# Editing a nanobody against a Hypoxylon protein

The target was a fungal N-terminal domain-containing protein from an unclassified Hypoxylon, and the sequence used may be just one domain of it.

Target sequence: MATLKEEVDALLTKCGALLTIGKAVYEKLEGDDVTEDNMNTVIDKMKDFNSSGERCQSLFRDIIDSDFEKEIGDLYSWPDGWEETKDKVGELSTLTGIMDSIQTECLNILGSEVL

Starting nanobody (VHH): DVQLVESGGGLVQAGGSLRVSCAASGRTLLISYIGWFRQAPGKEREFVAAINWYSDSTYYADSVKGRFTISRDSAKNTVYLQMNSLKPEDTAVYYCAALVYYDPSLLGRPEEYDYWGQGTQVTVSS

Predicted starting complex, target first:
């Protein structure tokens, strides 16, 4: 059974990997590397990125709602010795926000090119 | 693309202090980390310090730990390297670089960084 610290570490690693994928999609769209031949592949990768990002946010909320109450009790009153985990939870919150920003920019580019 | 511009280099006496800056512009959404590297004549680029663009977590080479401090001003998209207790062996061209991959195991590997500044000279005299 994973500890809260282990669950936060695993999710941070997964979200970091997804963020890198989203940046690669964004870079292709901004660099005009999307062609008629690869358009569907880029769109599929963007859909996978968006779905995975929503799943990361859902898993984050599940950890907060379930495992935090069992071990911490309150997001705003962290016990001594939890400073590193608190920092990682803040990092997760930032990463999900950045993933939302990348999603928004990708959709804006596709909308201007397709619609 | 990401553009990086270093500034603040110069001549300083041993034991002195100097702050160099790295201003980022362009597609800064691509940045995961900003790293500082330095290169003395005839030597390879050496990792100095890095900062996580999102969390402000910091990383230092052993040779500068306790003397150098990396920080970020998110409002200005600028990263600073405060260099205290400077030694002649700190003399080098200092480069900032941007890492796109969100993977801290890559921080010390200059070949993994996608975008580089032009460099700023730091000279520490005896």
């Amino acid at each position: 059974m994973a500890t809260l610290k282990e669950e936060v570490d695993a999710l941070l690693t997964k979200c970091g990997a997804l963020l890198t994928i989203g940046k690669a999609v964004y870079e292709k769209l901004e660099g005009d590397d999307v062609t008629e031949d690869n358009m569907n592949t880029v769109i599929d990768k963007m859909k996978d990125f968006n779905s995975s990002g929503e799943r990361c946010q859902s898993l984050f909320r599940d950890i907060i709602d379930s495992d935090f109450e069992k071990e911490i009790g309150d997001l705003y009153s962290w016990p001594d010795g939890w400073e590193e985990t608190k920092d990682k939870v803040g990092e997760l919150s930032t990463l999900t926000g950045i993933m939302d920003s990348i999603q928004t920019e990708c959709l804006n580019i596709l909308g201007s090119e397709v619609l | 693309d990401v553009q990086l511009v270093e500034s603040g280099g110069g001549l300083v006496q041993a034991g002195g202090s100097l702050r160099v800056s790295c201003a980022a512009s362009g597609r800064t959404l691509l940045i995961s980390y900003i790293g500082w590297f330095r290169q003395a004549p005839g030597k390879e680029r050496e990792f100095v310090a890095a900062i996580n663009w999102y969390s402000d977590s910091t990383y230092y080479a052993d040779s500068v730990k306790g003397r150098f401090t990396i920080s970020r001003d998110s409002a200005k998209n600028t990263v600073y390297l405060q260099m205290n207790s400077l030694k002649p062996e700190d003399t080098a061209v200092y480069y900032c670089a941007a890492l796109v991959y969100y993977d801290p195991s890559l921080l010390g590997r200059p070949e993994e960084y996608d975008y580089w500044g032009q460099g700023t000279q730091v000279t520490v005299s005896s």

The site lay on two helical stretches of the target, from G16 to E30 and from G90 to E105. It mixed hydrophobic and aromatic side chains, including L19, Y26, L95 and I98, with charged ones such as K23, E27 and E91. Numbering is sequential along each chain and follows no antibody scheme.

All structures and binding effects described here were computed, so they remain predictions, however plausible.

## Round 1: Y115W

Binder Y115, in CDR3, donated a hydrogen bond to target E27 before it was changed to tryptophan. The variant scored above the starting design, and the edit was carried forward. W115 only grazed E27, so the tyrosine's hydrogen bond appeared dispensable. The contacts did not explain the gain.

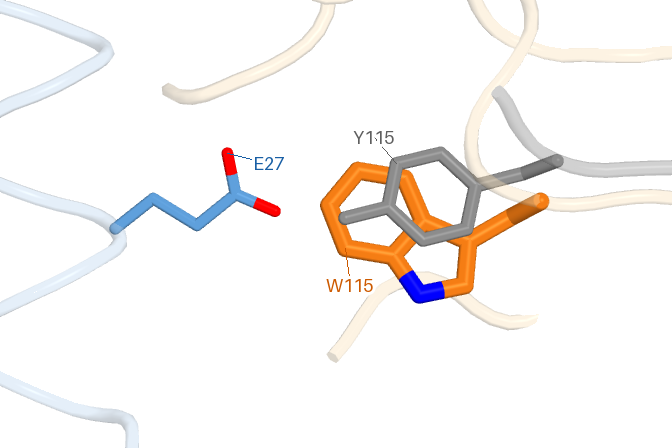
Y115W beside target E27, with the old side chain in gray, the new one in orange and the target in blue. Only one of the repeated predictions is pictured each time, with dashes for its possible hydrogen bonds; only those that persist from model to model count as bonds in the text.

## Round 2: R27F

Phenylalanine replaced binder R27, a CDR1 residue that lay against target Y26 and E30. This scored far below the best design so far, and arginine stayed. The variant could not be placed reliably on the target. A flexible, positive side chain probably suited the acidic surroundings of E30 better than a rigid, neutral ring.

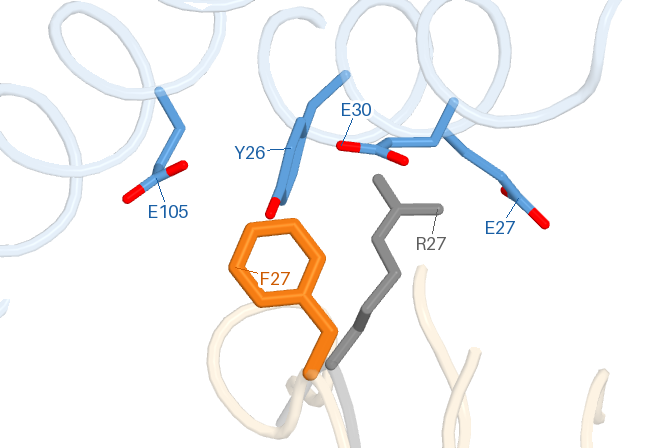
R27F laid onto the earlier design's pose, with target Y26, E27, E30 and E105.

## Round 3: S57I

In CDR2, binder S57 made only glancing contact with target E91 and was changed to isoleucine. The result scored far below the best design so far and was dropped. No dependable model of the complex emerged. A branched hydrophobic group may have been unwelcome beside a carboxylate, though so slight a contact did little to explain so large a loss.

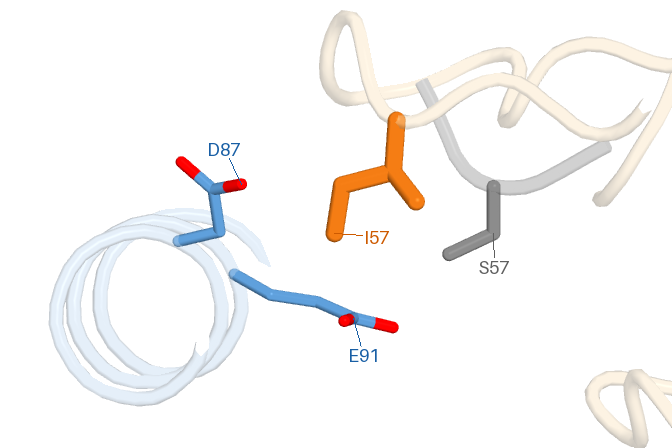
S57I near target D87 and E91.

## Round 4: L29Y

Binder L29 in CDR1, nestled among target Y26, I98, S101 and I102, became tyrosine. Scoring far below the best design so far, the variant was set aside. Its position on the target was uncertain. Leucine seemed to fit this largely hydrophobic patch between the helices, where a longer ring with a polar tip may have lacked room.

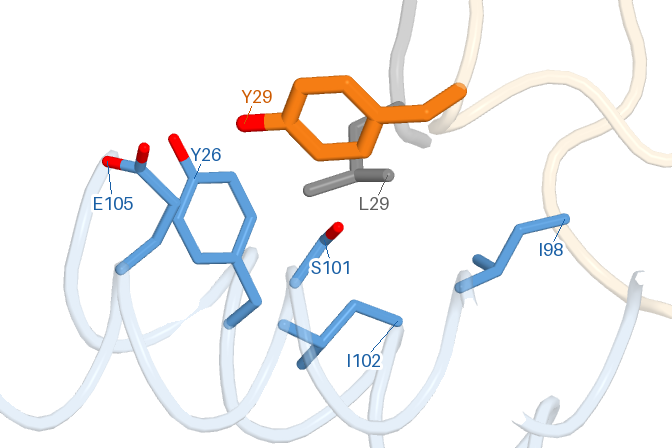
L29Y among target Y26, I98, S101, I102 and E105.

## Round 5: N52K

This edit put lysine in place of binder N52, a CDR2 residue hydrogen-bonded to target E91. It scored far below the best design so far, and N52 was retained. The prediction gave no trustworthy arrangement of the two proteins. Lysine can pair with glutamate in principle, but here a short, neutral amide probably fitted the space better than a long, charged chain.

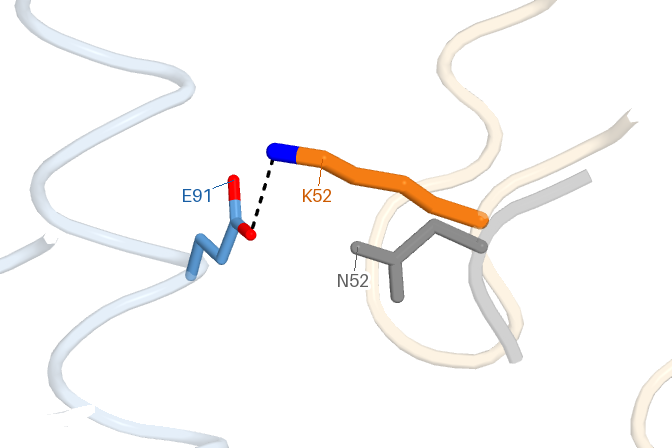
N52K next to target E91.

## Round 6: I31Y

Binder I31 in CDR1, which hydrogen-bonded to target K23 through its backbone, was exchanged for tyrosine. The design scored far below the best design so far and was discarded. Its contacts could not be assigned with confidence. Tyrosine has the same backbone groups as isoleucine, so one possibility was that its bulk reshaped the loop that presented them to K23.

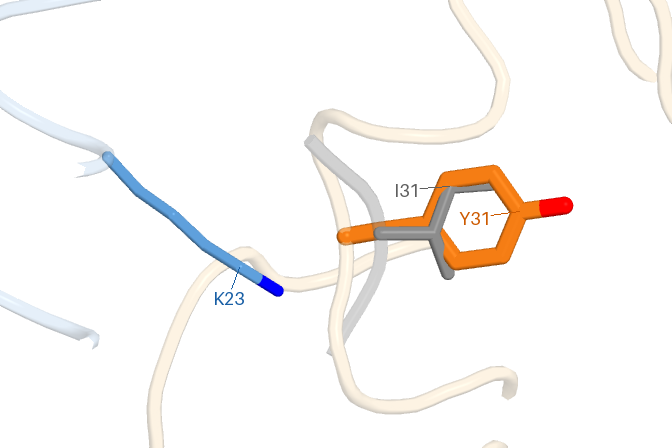
I31Y superimposed on the earlier design's pose, with target K23.

## Round 7: Y101N

Binder Y101 in CDR3 rested against target T20 and was shortened to asparagine. With this edit the nanobody scored above the best design so far, and Y101N/Y115W went forward.

N101 kept the packing against T20 and added a hydrogen bond to it, while binder N52 lost its hydrogen bond to target E91. A compact amide was plausibly a better partner than a large ring for the small, polar threonine.

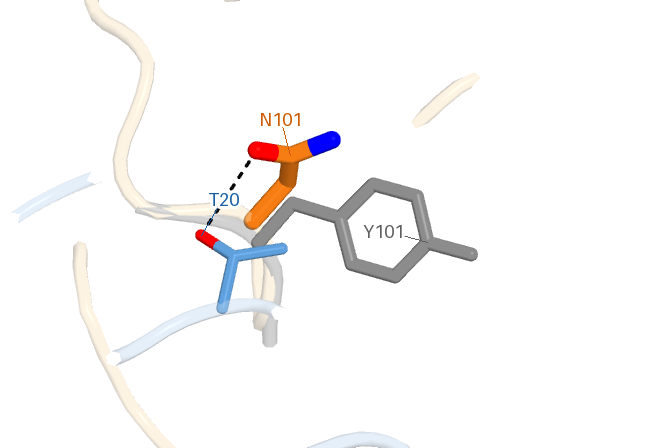
Y101N beside target T20.

## Round 8: N52D

Binder N52 in CDR2, by now only brushing target E91, was changed to aspartate. The variant scored far below the best design so far and was not kept. No reliable binding geometry was found.

Aspartate is nearly the size of asparagine, which made repulsion from E91 a reasonable suspect. Since lysine had also fared badly, the position seemed to prefer a neutral amide to either charge.

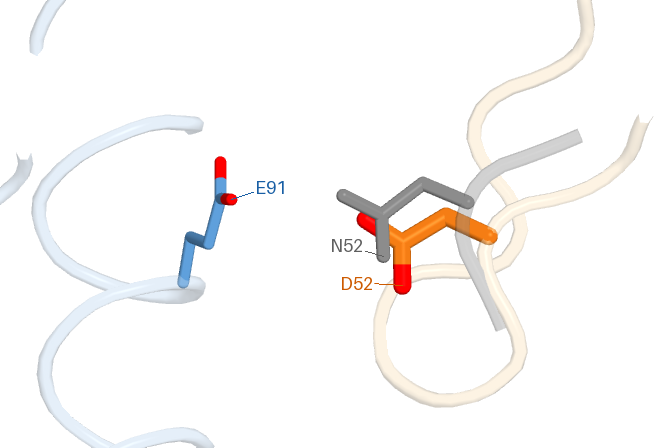
N52D next to target E91.

## Round 9: S55Q

Glutamine replaced binder S55, which sat against target E91 from CDR2. This scored above the best design so far, making S55Q/Y101N/Y115W the basis for further edits. Q55 still lay against E91, and binder Y102 gained packing on that same glutamate. The longer neutral side chain may have helped enclose E91 while keeping its surroundings polar.

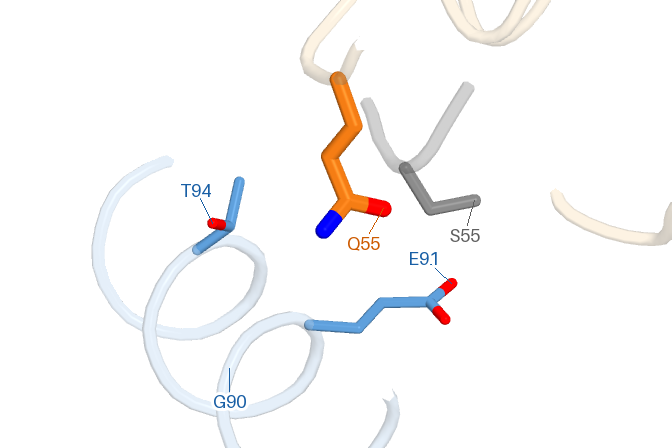
S55Q with target G90, E91 and T94.

## Round 10: Y102L

Binder Y102 in CDR3 spanned both helical stretches, contacting target G16, L19, E91 and L95. It also hydrogen-bonded to E91 and, through its backbone, to target T20. Changed to leucine, it gave a design that scored far below the best design so far, and tyrosine stayed.

The complex was too uncertain to show new contacts. Leucine preserved hydrophobic character, but probably could not replace the tyrosine's reach and hydroxyl group.

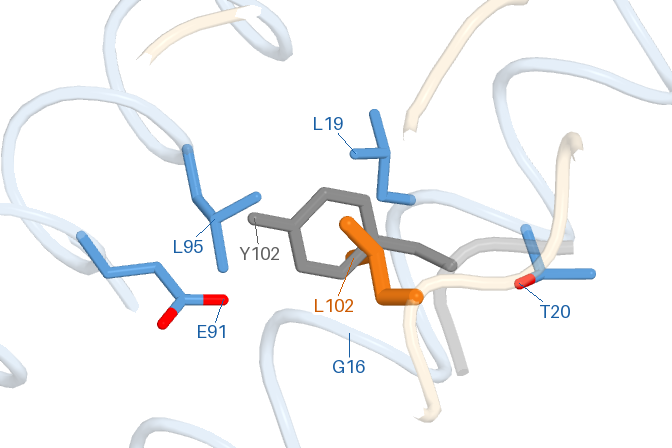
Y102L among target G16, L19, T20, E91 and L95.

## Round 11: Y102W

The same binder tyrosine, with its packing across the helices and its bonds to target T20 and E91, was changed to tryptophan. The variant scored far below the best design so far and was dropped. It yielded no convincing placement. An aromatic ring alone was apparently insufficient, as the indole is wider and cannot put a hydrogen-bond donor where tyrosine does.

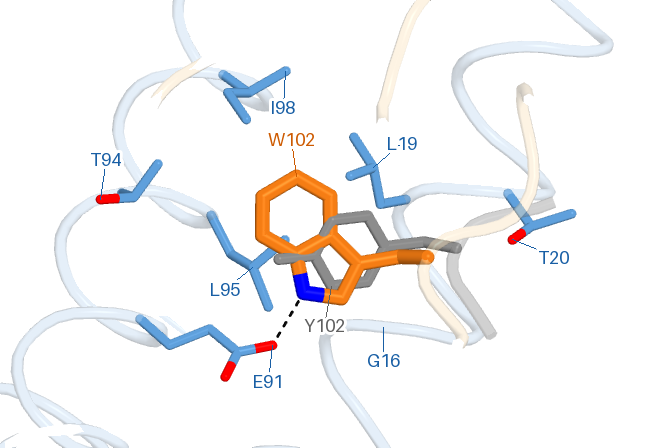
Y102W with target G16, L19, T20, E91, T94, L95 and I98.

## Round 12: V100L

Binder V100 in CDR3, which leaned on target K23, was lengthened to leucine. The edit scored above the best design so far, and S55Q/V100L/Y101N/Y115W was carried forward.

L100 reached target E27 as well as K23. Elsewhere, binder L29 gained a backbone hydrogen bond to K23, and binder Y102 lost its packing on target E91 while keeping the hydrogen bond. The extra carbon probably let leucine cover more of the aliphatic stems of K23 and E27, since even charged residues offer nonpolar surface.

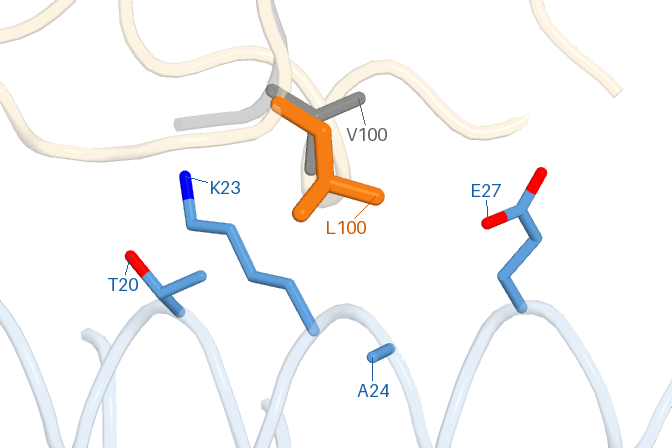
V100L with target T20, K23, A24 and E27.

## Round 13: Y54W

In CDR2, binder Y54 hydrogen-bonded to target K23 and lay against target I98. Tryptophan in its place scored below the best design so far and was not adopted. W54 kept the I98 contact but made no bond to K23, and the backbone bond from binder L29 to K23 also disappeared. The decline likely reflected this thinner set of partners around the lysine.

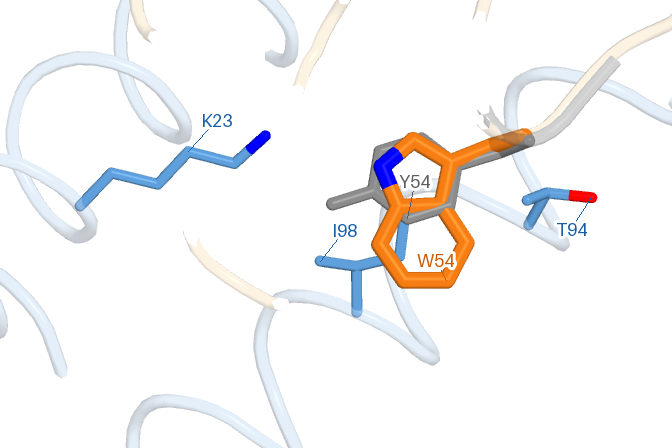
Y54W with target K23, T94 and I98.

## Round 14: L30W

Binder L30 in CDR1, packed against target K23, Y26 and E27, was enlarged to tryptophan. The result scored far below the best design so far, so leucine remained. The modelling settled on no credible complex. Leucine already lay close to the helix, and an indole may have crowded it and pushed CDR1 away.

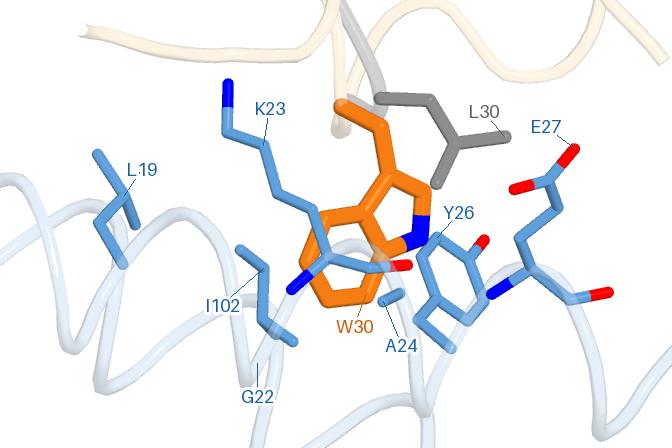
L30W laid onto the earlier design's pose, with nearby target residues including K23, Y26 and E27.

## Round 15: L100W

Tryptophan was substituted for binder L100, the CDR3 residue covering target K23 and E27. This variant scored far below the best design so far and was discarded. How it would sit on the target was unresolved. The benefit of growing from valine to leucine seemed to have a size limit, with the rigid double ring probably exceeding the space available.

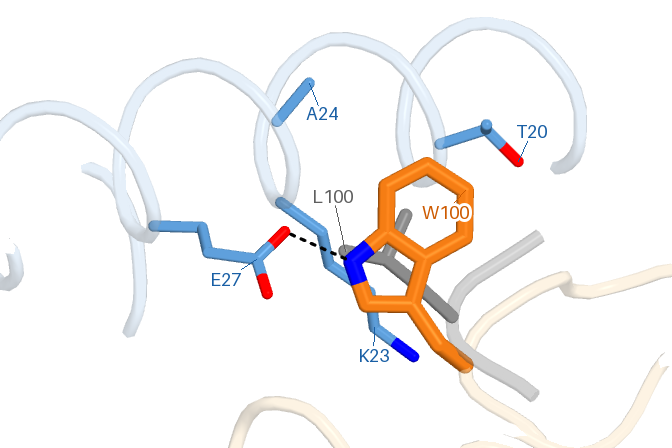
L100W with target T20, K23, A24 and E27.

## Round 16: Y102F

This edit removed only the hydroxyl from binder Y102 in CDR3. The tyrosine had touched target G16, L19 and L95, with a hydrogen bond to E91 and a backbone bond to T20. Phenylalanine scored far below the best design so far, and Y102 was retained.

F102 preserved the packing and the backbone bond, but the bond to E91 was gone. That pointed to the hydroxyl as a key feature, consistent with the losses for leucine and tryptophan, which also lack it.

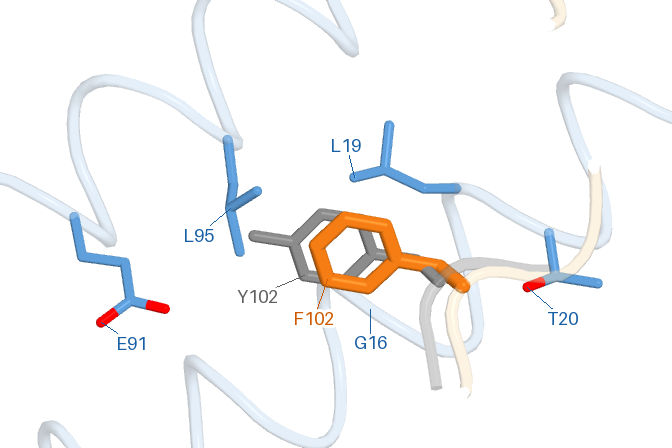
Y102F among target G16, L19, T20, E91 and L95.

## Round 17: L100P

Binder L100 in CDR3, still lying across target K23 and E27, was changed to proline. The design scored below the best design so far, and leucine stayed. P100 only skimmed target T20 and K23, and binder D114 came close to the similarly charged target E27. Lost packing and charge repulsion probably both contributed, perhaps because proline altered the loop's shape.

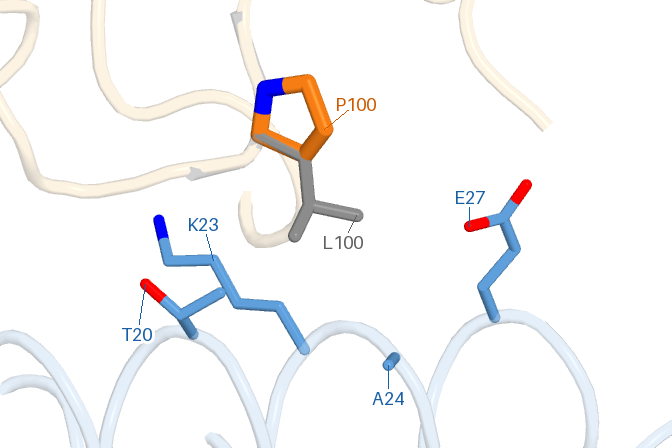
L100P with target T20, K23, A24 and E27.

## The resulting design

The best design overall was S55Q/V100L/Y101N/Y115W, from round 12. It scored far above the start, and its interface was predicted with moderate confidence.

Final sequence: DVQLVESGGGLVQAGGSLRVSCAASGRTLLISYIGWFRQAPGKEREFVAAINWYQDSTYYADSVKGRFTISRDSAKNTVYLQMNSLKPEDTAVYYCAALLNYDPSLLGRPEEYDWWGQGTQVTVSS

In its model, binder Q55 also hydrogen-bonded to target T94. Binder R27 formed a salt bridge with target E30 and hydrogen bonds to the backbone of target Y26 and E27. The binder's framework residue D1 remained near the like charge of E27, an arrangement no edit tested.

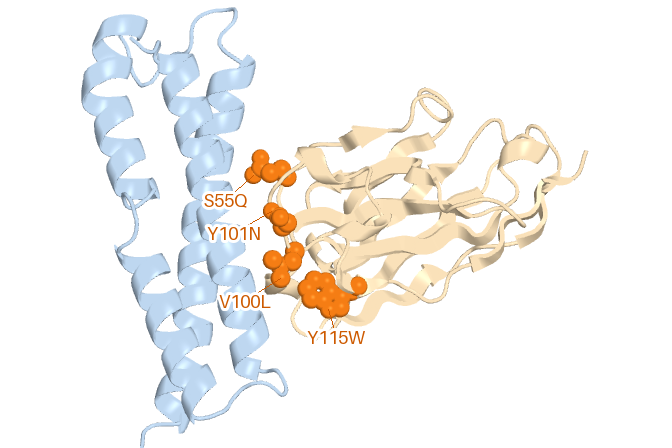
The whole final complex, with the target in pale blue, the binder in pale orange and the side chains that differ from the start as orange spheres.

## What this target wants from a binder

The predictions favored a binder that surrounded target K23, with hydrogen bonds from S32, Y54 and the backbones of L29 and I31, and packing from L30 and L100. They also favored tyrosine at binder position 102, its ring against target G16, L19 and L95 and its hydroxyl bonded to E91.

Medium-sized aliphatic side chains were preferred at binder positions 29, 30, 31 and 100, and at 100 leucine did better than both smaller and larger residues. Neutral polar groups suited the polar parts of the site: binder N101 at target T20, and binder N52, Q55 and S57 near target E91. Arginine suited binder position 27 beside target E30, while tryptophan was favored at 115 for reasons the contacts left open.

For predicted binding, the changes to avoid were new aromatic rings at binder positions 27, 29, 30, 31 and 100, proline at 100, either charge at 52, hydrophobic bulk at 57, and replacement of the hydrogen-bonding tyrosines at 54 and especially 102.